The target, a helix-turn-helix transcriptional regulator from Elizabethkingia, or possibly one domain of it: MSNIEEPKKDYPVVRRFILAMYYIIATEGYRGKKTLCDITGIDRGTLNHLEKDNFRKLPTEWLTIFVEKYKISAHWLLTGKGKIKEGVYLSPDRIKALLNEAE

The starting nanobody, numbered sequentially along its chain: QVQLVESGGGLVQAGDSLRLSCAASGRDLSYFFMGWFRQAPGKERERVASIITELDKIDYADSVKGRFTISRDNAKRTLYLQMNTLKPEDTAVYYCAAMQLGSPQYWGQGTQVTVSS

Predicted starting complex, target first:
């Protein structure tokens, strides 16, 4: 209940989605975001905006694609708890650090 | 720009071992992902073994578990794939791949591994 009335500019679900995106690109052997977008139908322009400025809402169908096609954990995506996929665990602070270091 | 160069491929008999190496030329990079892929004639490229550095354990394709071992040196400049108990179905071009977060995936040119029965 603590943050319901006050919109946050920090969207942890979006950050986890972006990390999962790079996880998928790497493990599927894609060359980059363009390939992911071509295969999934995700709009690359919207994805680039989301990555640069994660104040925007994430289309829910993109979450479904990651969960169903790539078997990313829905629980991890939504809560940050548990494993991103079998054999992988990342804390919220670690995720933020890794994404900031990549910049 | 990063170049990845694979070596160690060749023609061997079933049951033999090979060790593939992947050398990164250029500056040292902090990799999120390092891995080996392979592509056999008429098949799609598949992941063989990978390391997500600093984050998780090493993963293997089911078809190579217990036979192949991925590793890297302390300087993180060379990635290895030790391939034991090779089978004809392991015949493929083997590719090294690496990626930093926020960057495209880098690929080597590939090295042919042919396993005769």
């Amino acid at each position: 209940m603590s943050n319901i009335e006050e919109p946050k500019k920090d969207y942890p679900v979006v950050r986890r989605f972006i990390l999962a995106m790079y996880y998928i690109i790497a493990t599927e052997g894609y060359r980059g975001k363009k390939t992911l977008c071509d295969i999934t139908g995700i709009d690359r322009g919207t994805l680039n905006h989301l990555e640069k400025d994660n104040f925007r809402k994430l289309p829910t169908e993109w979450l479904t694609i990651f969960v169903e096609k790539y078997k990313i954990s829905a629980h991890w995506l939504l809560t940050g708890k548990g494993k991103i996929k079998e054999g992988v665990y990342l804390s919220p602070d670690r995720i933020k650090a890794l994404l900031n270091e990549a910049e | 720009q990063v170049q990845l160069v694979e070596s160690g491929g060749g023609l061997v008999q079933a049951g033999d071992s090979l060790r593939l190496s992947c050398a990164a030329s250029g500056r040292d990079l902090s990799y999120f992902f390092m891995g080996w892929f392979r592509q056999a004639p008429g098949k799609e490229r598949e992941r063989v073994a990978s390391i997500i550095t600093e984050l998780d354990k090493i993963d293997y394709a089911d078809s190579v578990k217990g036979r192949f071992t991925i590793s890297r040196d302390n300087a993180k400049r060379t990635l290895y794939l030790q391939m034991n108990t090779l089978k004809p179905e392991d015949t493929a071009v083997y590719y090294c791949a690496a990626m930093q977060l926020g960057s495209p995936q880098y690929w080597g040119q590939g090295t042919q591994v042919t396993v005769s029965s």

The site centres on a target helix bearing Leu19, Tyr22, Tyr23, Ile25, Ala26 and Thr27, and the following loop, Gly29 to Arg31. All structures and binding changes here are computed, not measured. Each trial edits the incumbent, the best design so far.

Do p.Phe33Tyr and p.Asp56Glu compromise predicted binding? The binder's Phe33, in CDR1, rests on target Ala26 and Thr27, while Asp56 in CDR2 has no steady contact.

Yes, severely. The variant has no reliable modelled placement. An added hydroxyl may fit poorly against the helix, though neither edit is tested alone.

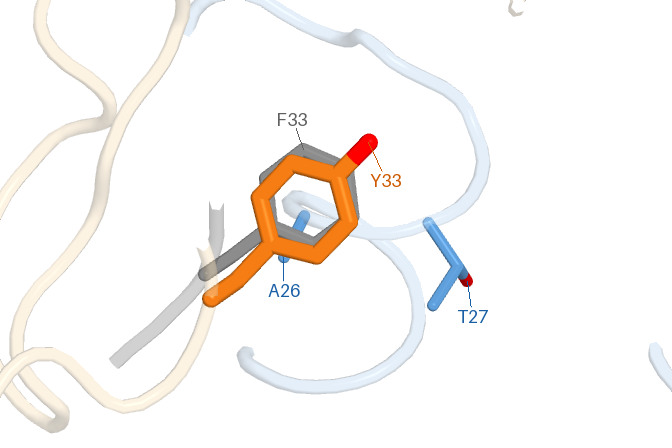
The p.Phe33Tyr edit beside target Ala26 and Thr27, with the old side chain gray, the new one orange and target residues blue. These views use one predicted model apiece and draw its polar contacts as dashes; the description keeps to bonds found in a majority of the models.

Would you expect p.Ile52Thr and p.Lys57Asp, both in CDR2, to loosen the hold? Ile52 lies against target Tyr23, and Lys57 grazes target Gly87.

No, the predicted hold tightens, and both edits enter the incumbent. Thr52 stays on Tyr23, while Asp57 hydrogen-bonds to it and packs against it and Ile84. The pose shifts: binder Leu55 trades Leu90 for Tyr23 and Ile84, and binder Asp59 gains a salt bridge to Lys85 as Glu54 loses one to Arg94. Smaller side chains may let the loop settle around Tyr23.

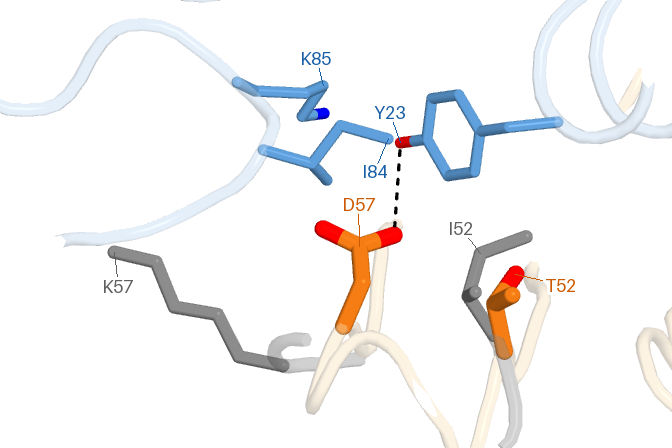
The p.Lys57Asp and p.Ile52Thr edits near target Tyr23, Ile84 and Lys85, with the old binder laid onto the new pose.

If we introduce p.Phe32Leu and p.Phe33Leu, should the binder improve? In CDR1, Phe32 covers target Leu19, Tyr22 and Tyr23, and Phe33 covers Ala26 and Thr27.

No, expect a steep decline, with no convincing pose. Leucine is hydrophobic too, so the broad, flat shape of one or both rings probably matters.

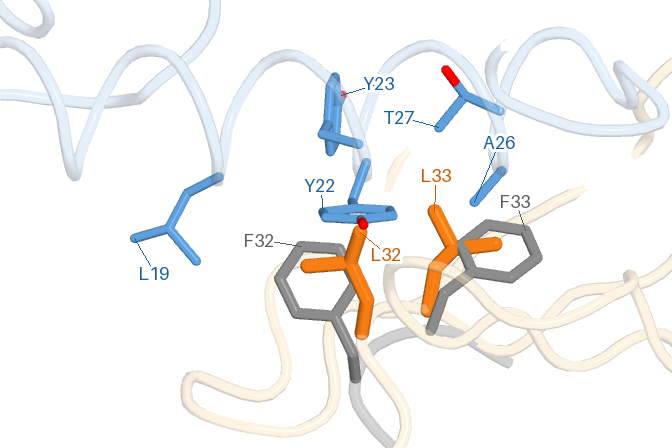
The p.Phe32Leu and p.Phe33Leu edits overlaid on the earlier pose, near target Leu19, Tyr22, Tyr23, Ala26 and Thr27.

Is predicted binding impaired by p.Ser50Asn and p.Met99Gly? Ser50 in CDR2 brushes target Thr27, and Met99 in CDR3 sits on Tyr22 and Ala26.

Yes, badly, and the complex becomes uncertain. Glycine likely leaves a hydrophobic patch uncovered, although the bulkier Asn50 could contribute.

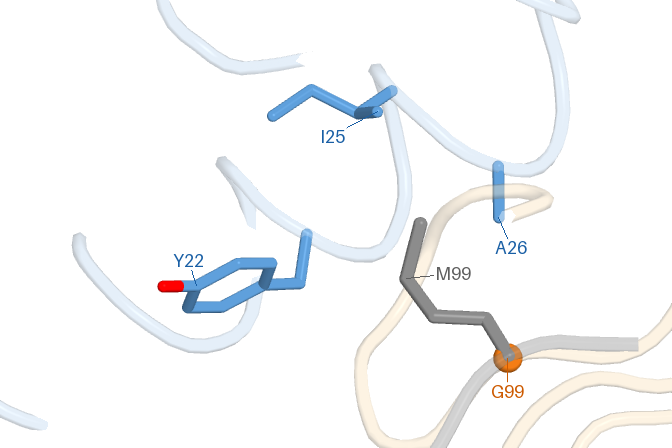
The p.Met99Gly edit overlaid on the earlier pose, facing target Tyr22, Ile25 and Ala26.

Suppose p.Pro104Asn with p.Gln105Leu is claimed to beat the incumbent: do you agree? In CDR3, Pro104 has no steady contact, while Gln105 touches target Ala26 and hydrogen-bonds to its backbone.

Agree, it is predicted to bind better, and both edits carry forward. Leu105 packs against Ala26 and Gly29, and Asn104 just reaches Arg31. Nonpolar cover over these small residues may outweigh the lost hydrogen bond.

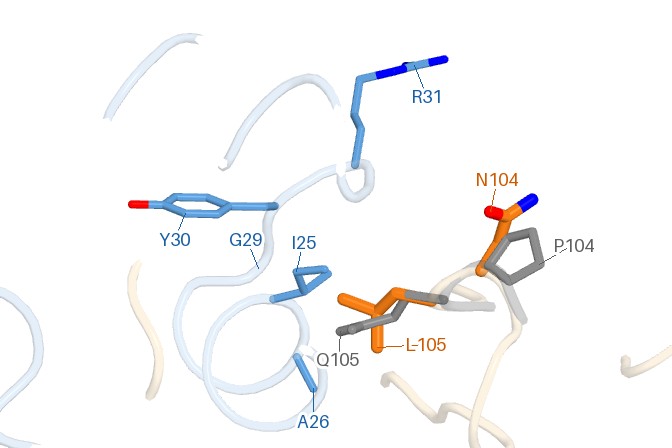
The p.Gln105Leu and p.Pro104Asn edits beside target Ala26, Gly29 and Arg31.

Can I order p.Asp57Val with p.Leu105Gln without worrying about losing binding? Asp57 hydrogen-bonds to target Tyr23 and contacts Ile84, and Leu105 covers Ala26 and Gly29.

No, predicted binding drops. Val57 only skims its neighbours, and binder Asp59 takes over the bond to Tyr23. Gln105 lies against Arg31 and hydrogen-bonds to the backbone there and at Tyr30. Those bonds apparently cannot repay the packing lost at the two positions.

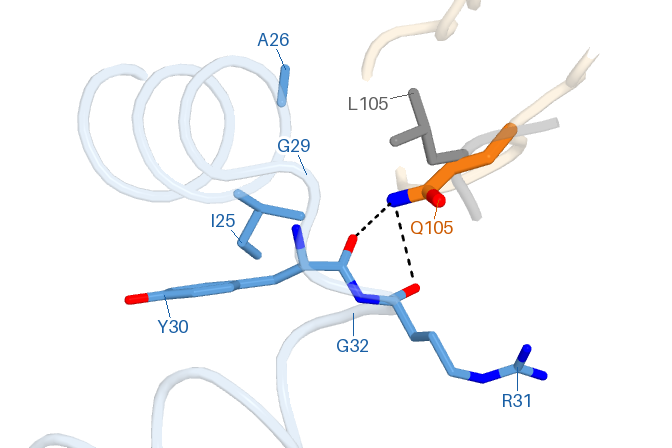
The p.Leu105Gln edit near target Ala26, Gly29, Tyr30 and Arg31.

Can you tell me whether p.Leu101Arg and p.Gly102Ser compromise binding? In CDR3, Leu101 nestles against target Leu19 and Tyr22, and Gly102 lightly touches Tyr22.

Yes, predicted binding falls sharply, leaving no dependable pose. A charge probably suits this greasy patch poorly, and serine may restrict a turn that glycine allows.

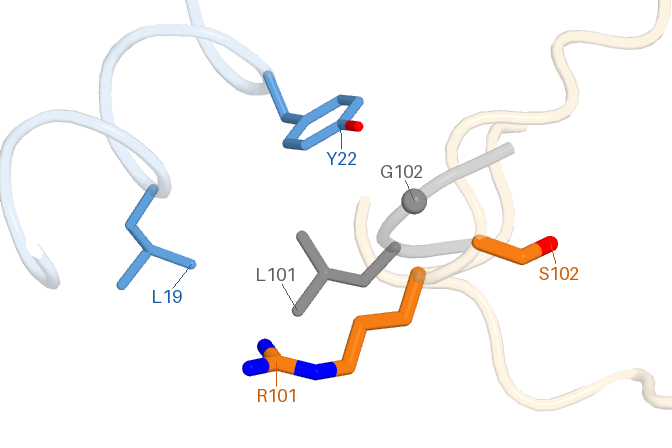
The p.Leu101Arg and p.Gly102Ser edits overlaid on the earlier pose, by target Leu19 and Tyr22.

Would you expect p.Phe32Ala and p.Glu54Arg to loosen the hold? Phe32 spans target Leu19, Tyr22 and Tyr23, while Glu54 in CDR2 grazes Leu19.

Yes, the predicted hold loosens greatly, and the binder's placement is unclear. A methyl group can hardly replace the ring, though the charge reversal may also hurt.

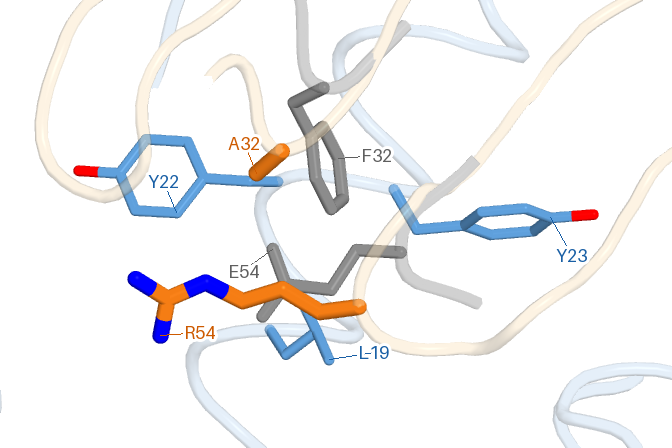
The p.Phe32Ala and p.Glu54Arg edits near target Leu19, Tyr22 and Tyr23.

Should we expect improvement from p.Phe33Arg and p.Leu55Val? Phe33 rests on target Ala26 and Thr27, and Leu55 in CDR2 sits among Leu19, Tyr23, Trp76 and Ile84.

No, expect a large decline, without a credible complex. Arginine brings charge to a mostly nonpolar spot, and valine may be too short for its hydrophobic cluster.

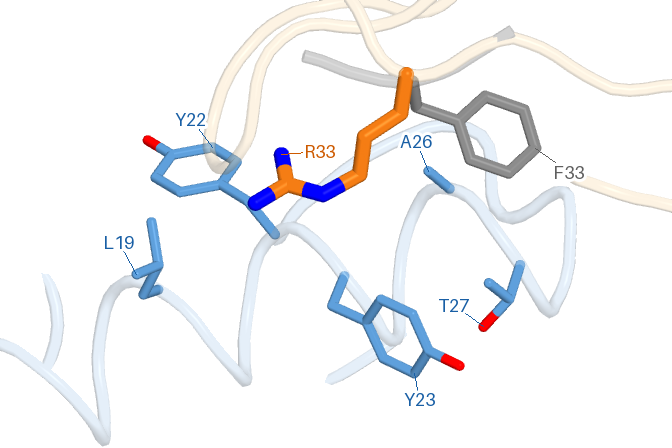
The p.Phe33Arg edit overlaid on the earlier pose, near target Ala26 and Thr27.

Is binding impaired by p.Asp57Ser and p.Gln100Arg? Asp57 contacts target Tyr23 and Ile84, hydrogen-bonding to the former, while Gln100 in CDR3 has no steady partner.

No, predicted binding is about the same, so the incumbent stays. Ser57 makes only light contact, and Arg100 nothing lasting. Binder Asp59 again bonds to Tyr23, which may make Asp57 dispensable.

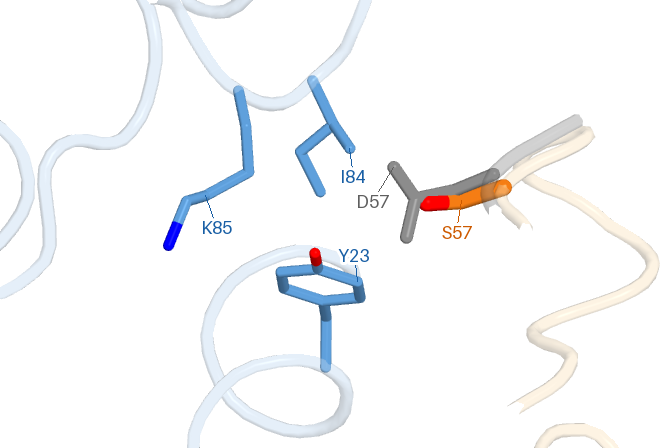
The p.Asp57Ser edit beside target Tyr23, Ile84 and Lys85.

Do you agree that p.Leu55Ser with p.Gly102Met makes a better binder? Leu55 contacts target Leu19, Tyr23, Trp76 and Ile84, and Gly102 brushes Tyr22.

Disagree, it is predicted to bind far worse, with no settled pose. Serine likely leaves the hydrophobic cluster unfilled, and methionine may crowd CDR3.

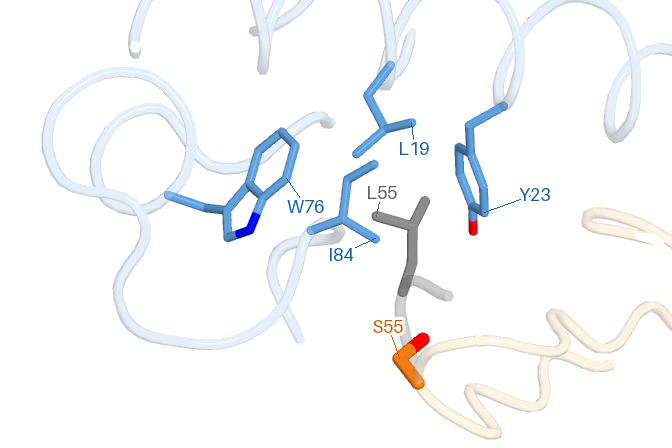
The p.Leu55Ser edit overlaid on the earlier pose, among target Leu19, Tyr23, Trp76 and Ile84.

Can I order p.Leu29Thr with p.Met99Leu without fear of losing binding? Leu29 in CDR1 makes no steady contact, and Met99 lies across target Tyr22, Ile25 and Ala26.

Yes, predicted binding improves, and this becomes the incumbent. Leu99 keeps the same partners, and Thr29 has none. Nearby, the binder's Gly102 backbone hydrogen-bonds to Tyr22, Asn104 packs against Arg31, and Leu105 forms a backbone-to-backbone bond with Arg31. Leucine may seat CDR3 more snugly, although Thr29 could act indirectly.

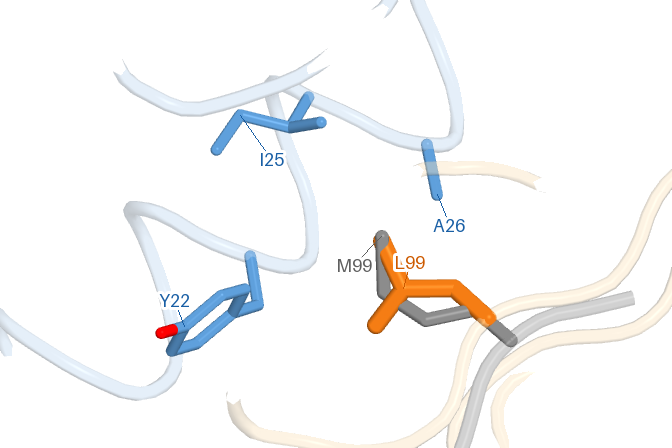
The p.Met99Leu edit against target Tyr22, Ile25 and Ala26.

Do p.Ser30Asn and p.Gln100Arg compromise binding? Neither Ser30 in CDR1 nor Gln100 touches the target consistently.

No, predicted binding is essentially unchanged, and the incumbent remains. The replacements make no lasting contact either, which probably explains the tolerance.

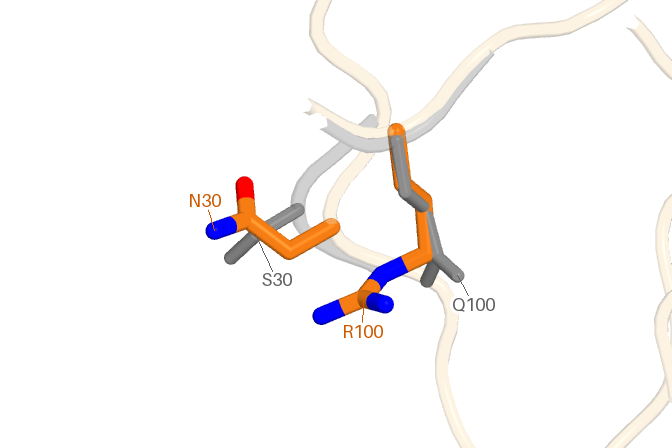
The p.Ser30Asn and p.Gln100Arg edits, with no target residue close enough to draw.

Would you expect p.Asp57Val and p.Leu99Tyr to loosen the hold? Asp57 engages target Tyr23 and Ile84, and Leu99 covers Tyr22, Ile25 and Ala26.

Yes, it loosens greatly in the prediction. Val57 makes only glancing contact, and binder Asp59 bonds to Tyr23. Tyr99 keeps leucine's partners, but Leu101 loses Leu19, Gly102 its bond to Tyr22, and Asn104 its packing on Arg31. The larger ring may prop CDR3 away, though valine may share the blame.

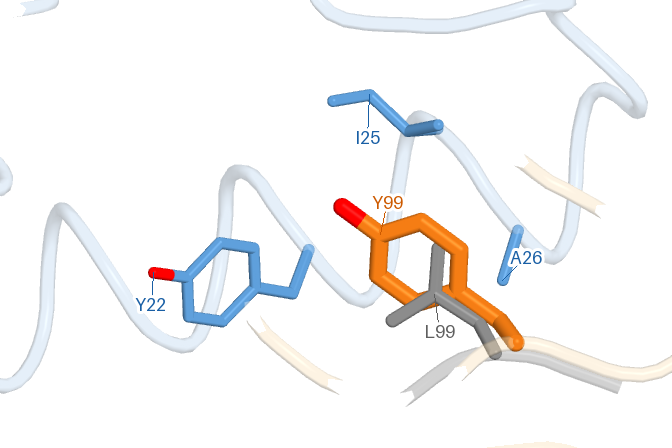
The p.Leu99Tyr edit against target Tyr22, Ile25 and Ala26.

If we introduce p.Thr52Trp and p.Gly102Tyr, should the binder improve? Thr52 touches target Tyr23, and the Gly102 backbone hydrogen-bonds to Tyr22.

No, expect a major decline, with no trustworthy arrangement of the chains. Either large ring could overfill a space that a small residue occupied.

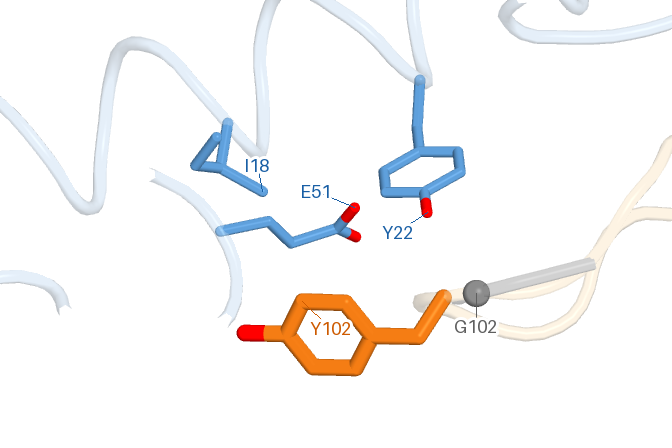
The p.Gly102Tyr edit near target Ile18, Tyr22 and Glu51.

Is predicted binding impaired by p.Phe33Tyr and p.Gly102Val? Phe33 sits on target Ala26 and Thr27, and Gly102 bonds to Tyr22.

Yes, heavily, and no clear pose emerges. Every variant replacing either residue has fared poorly, suggesting tight steric or backbone requirements, but always with a second edit present.

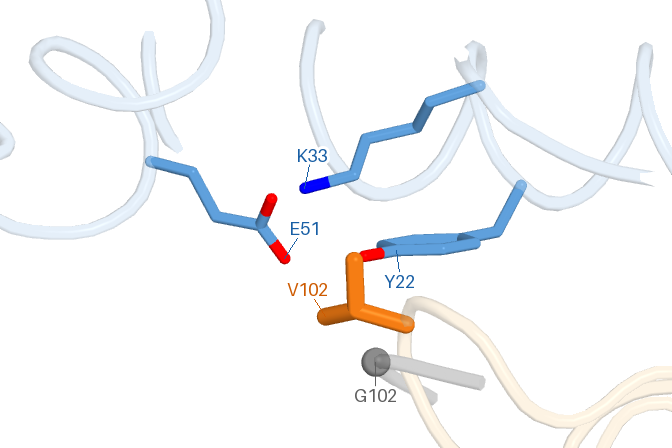
The p.Gly102Val edit overlaid on the earlier pose, near target Tyr22, Lys33 and Glu51.

Is it fair to claim that p.Leu55Gly with p.Leu105Ile beats the incumbent? Leu55 contacts target Leu19, Tyr23, Trp76 and Ile84, while Leu105 covers Ala26 and Gly29 and bonds to the Arg31 backbone.

No, it is predicted to bind far worse, and its position is unresolved. Glycine presumably empties the hydrophobic cluster, so isoleucine's own effect cannot be read.

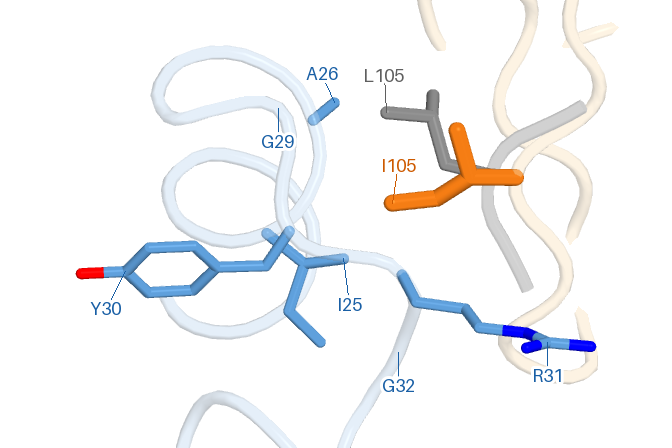
The p.Leu105Ile edit overlaid on the earlier pose, by target Ala26, Gly29 and Arg31.

The best design overall carries p.Leu29Thr, p.Ile52Thr, p.Lys57Asp, p.Met99Leu, p.Pro104Asn and p.Gln105Leu. It has a confident modelled interface and is predicted to bind far better than the start.

Its sequence: QVQLVESGGGLVQAGDSLRLSCAASGRDTSYFFMGWFRQAPGKERERVASITTELDDIDYADSVKGRFTISRDNAKRTLYLQMNTLKPEDTAVYYCAALQLGSNLYWGQGTQVTVSS

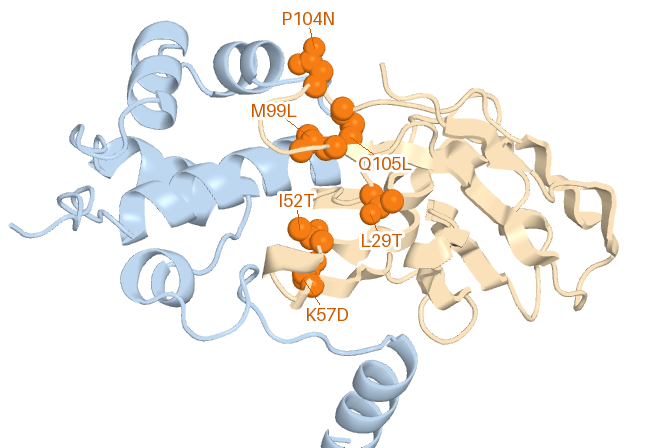
The final complex, with the target pale blue, the binder pale orange and the changed side chains as orange spheres.

What does this target want from a binder? Although the edits all come in pairs, the predictions favor closely fitted hydrophobic cover along its helix: phenylalanines at binder positions 32 and 33, and leucines at 99 and 101. They favor Leu55 reaching toward target Trp76 and Ile84, and Leu105 over Ala26 and Gly29. The binder's framework adds Phe37 and Trp107 against Gly29, and Arg47 bonded to the Thr27 backbone.

Around this core, the predictions favor threonine at 52, a small polar residue at 57, glycine at 102 and asparagine at 104, while 30 and 100 tolerate the polar changes tried. They disfavor shrinking or charging the hydrophobic residues, replacing Gly102, and putting large rings at 52 or 99.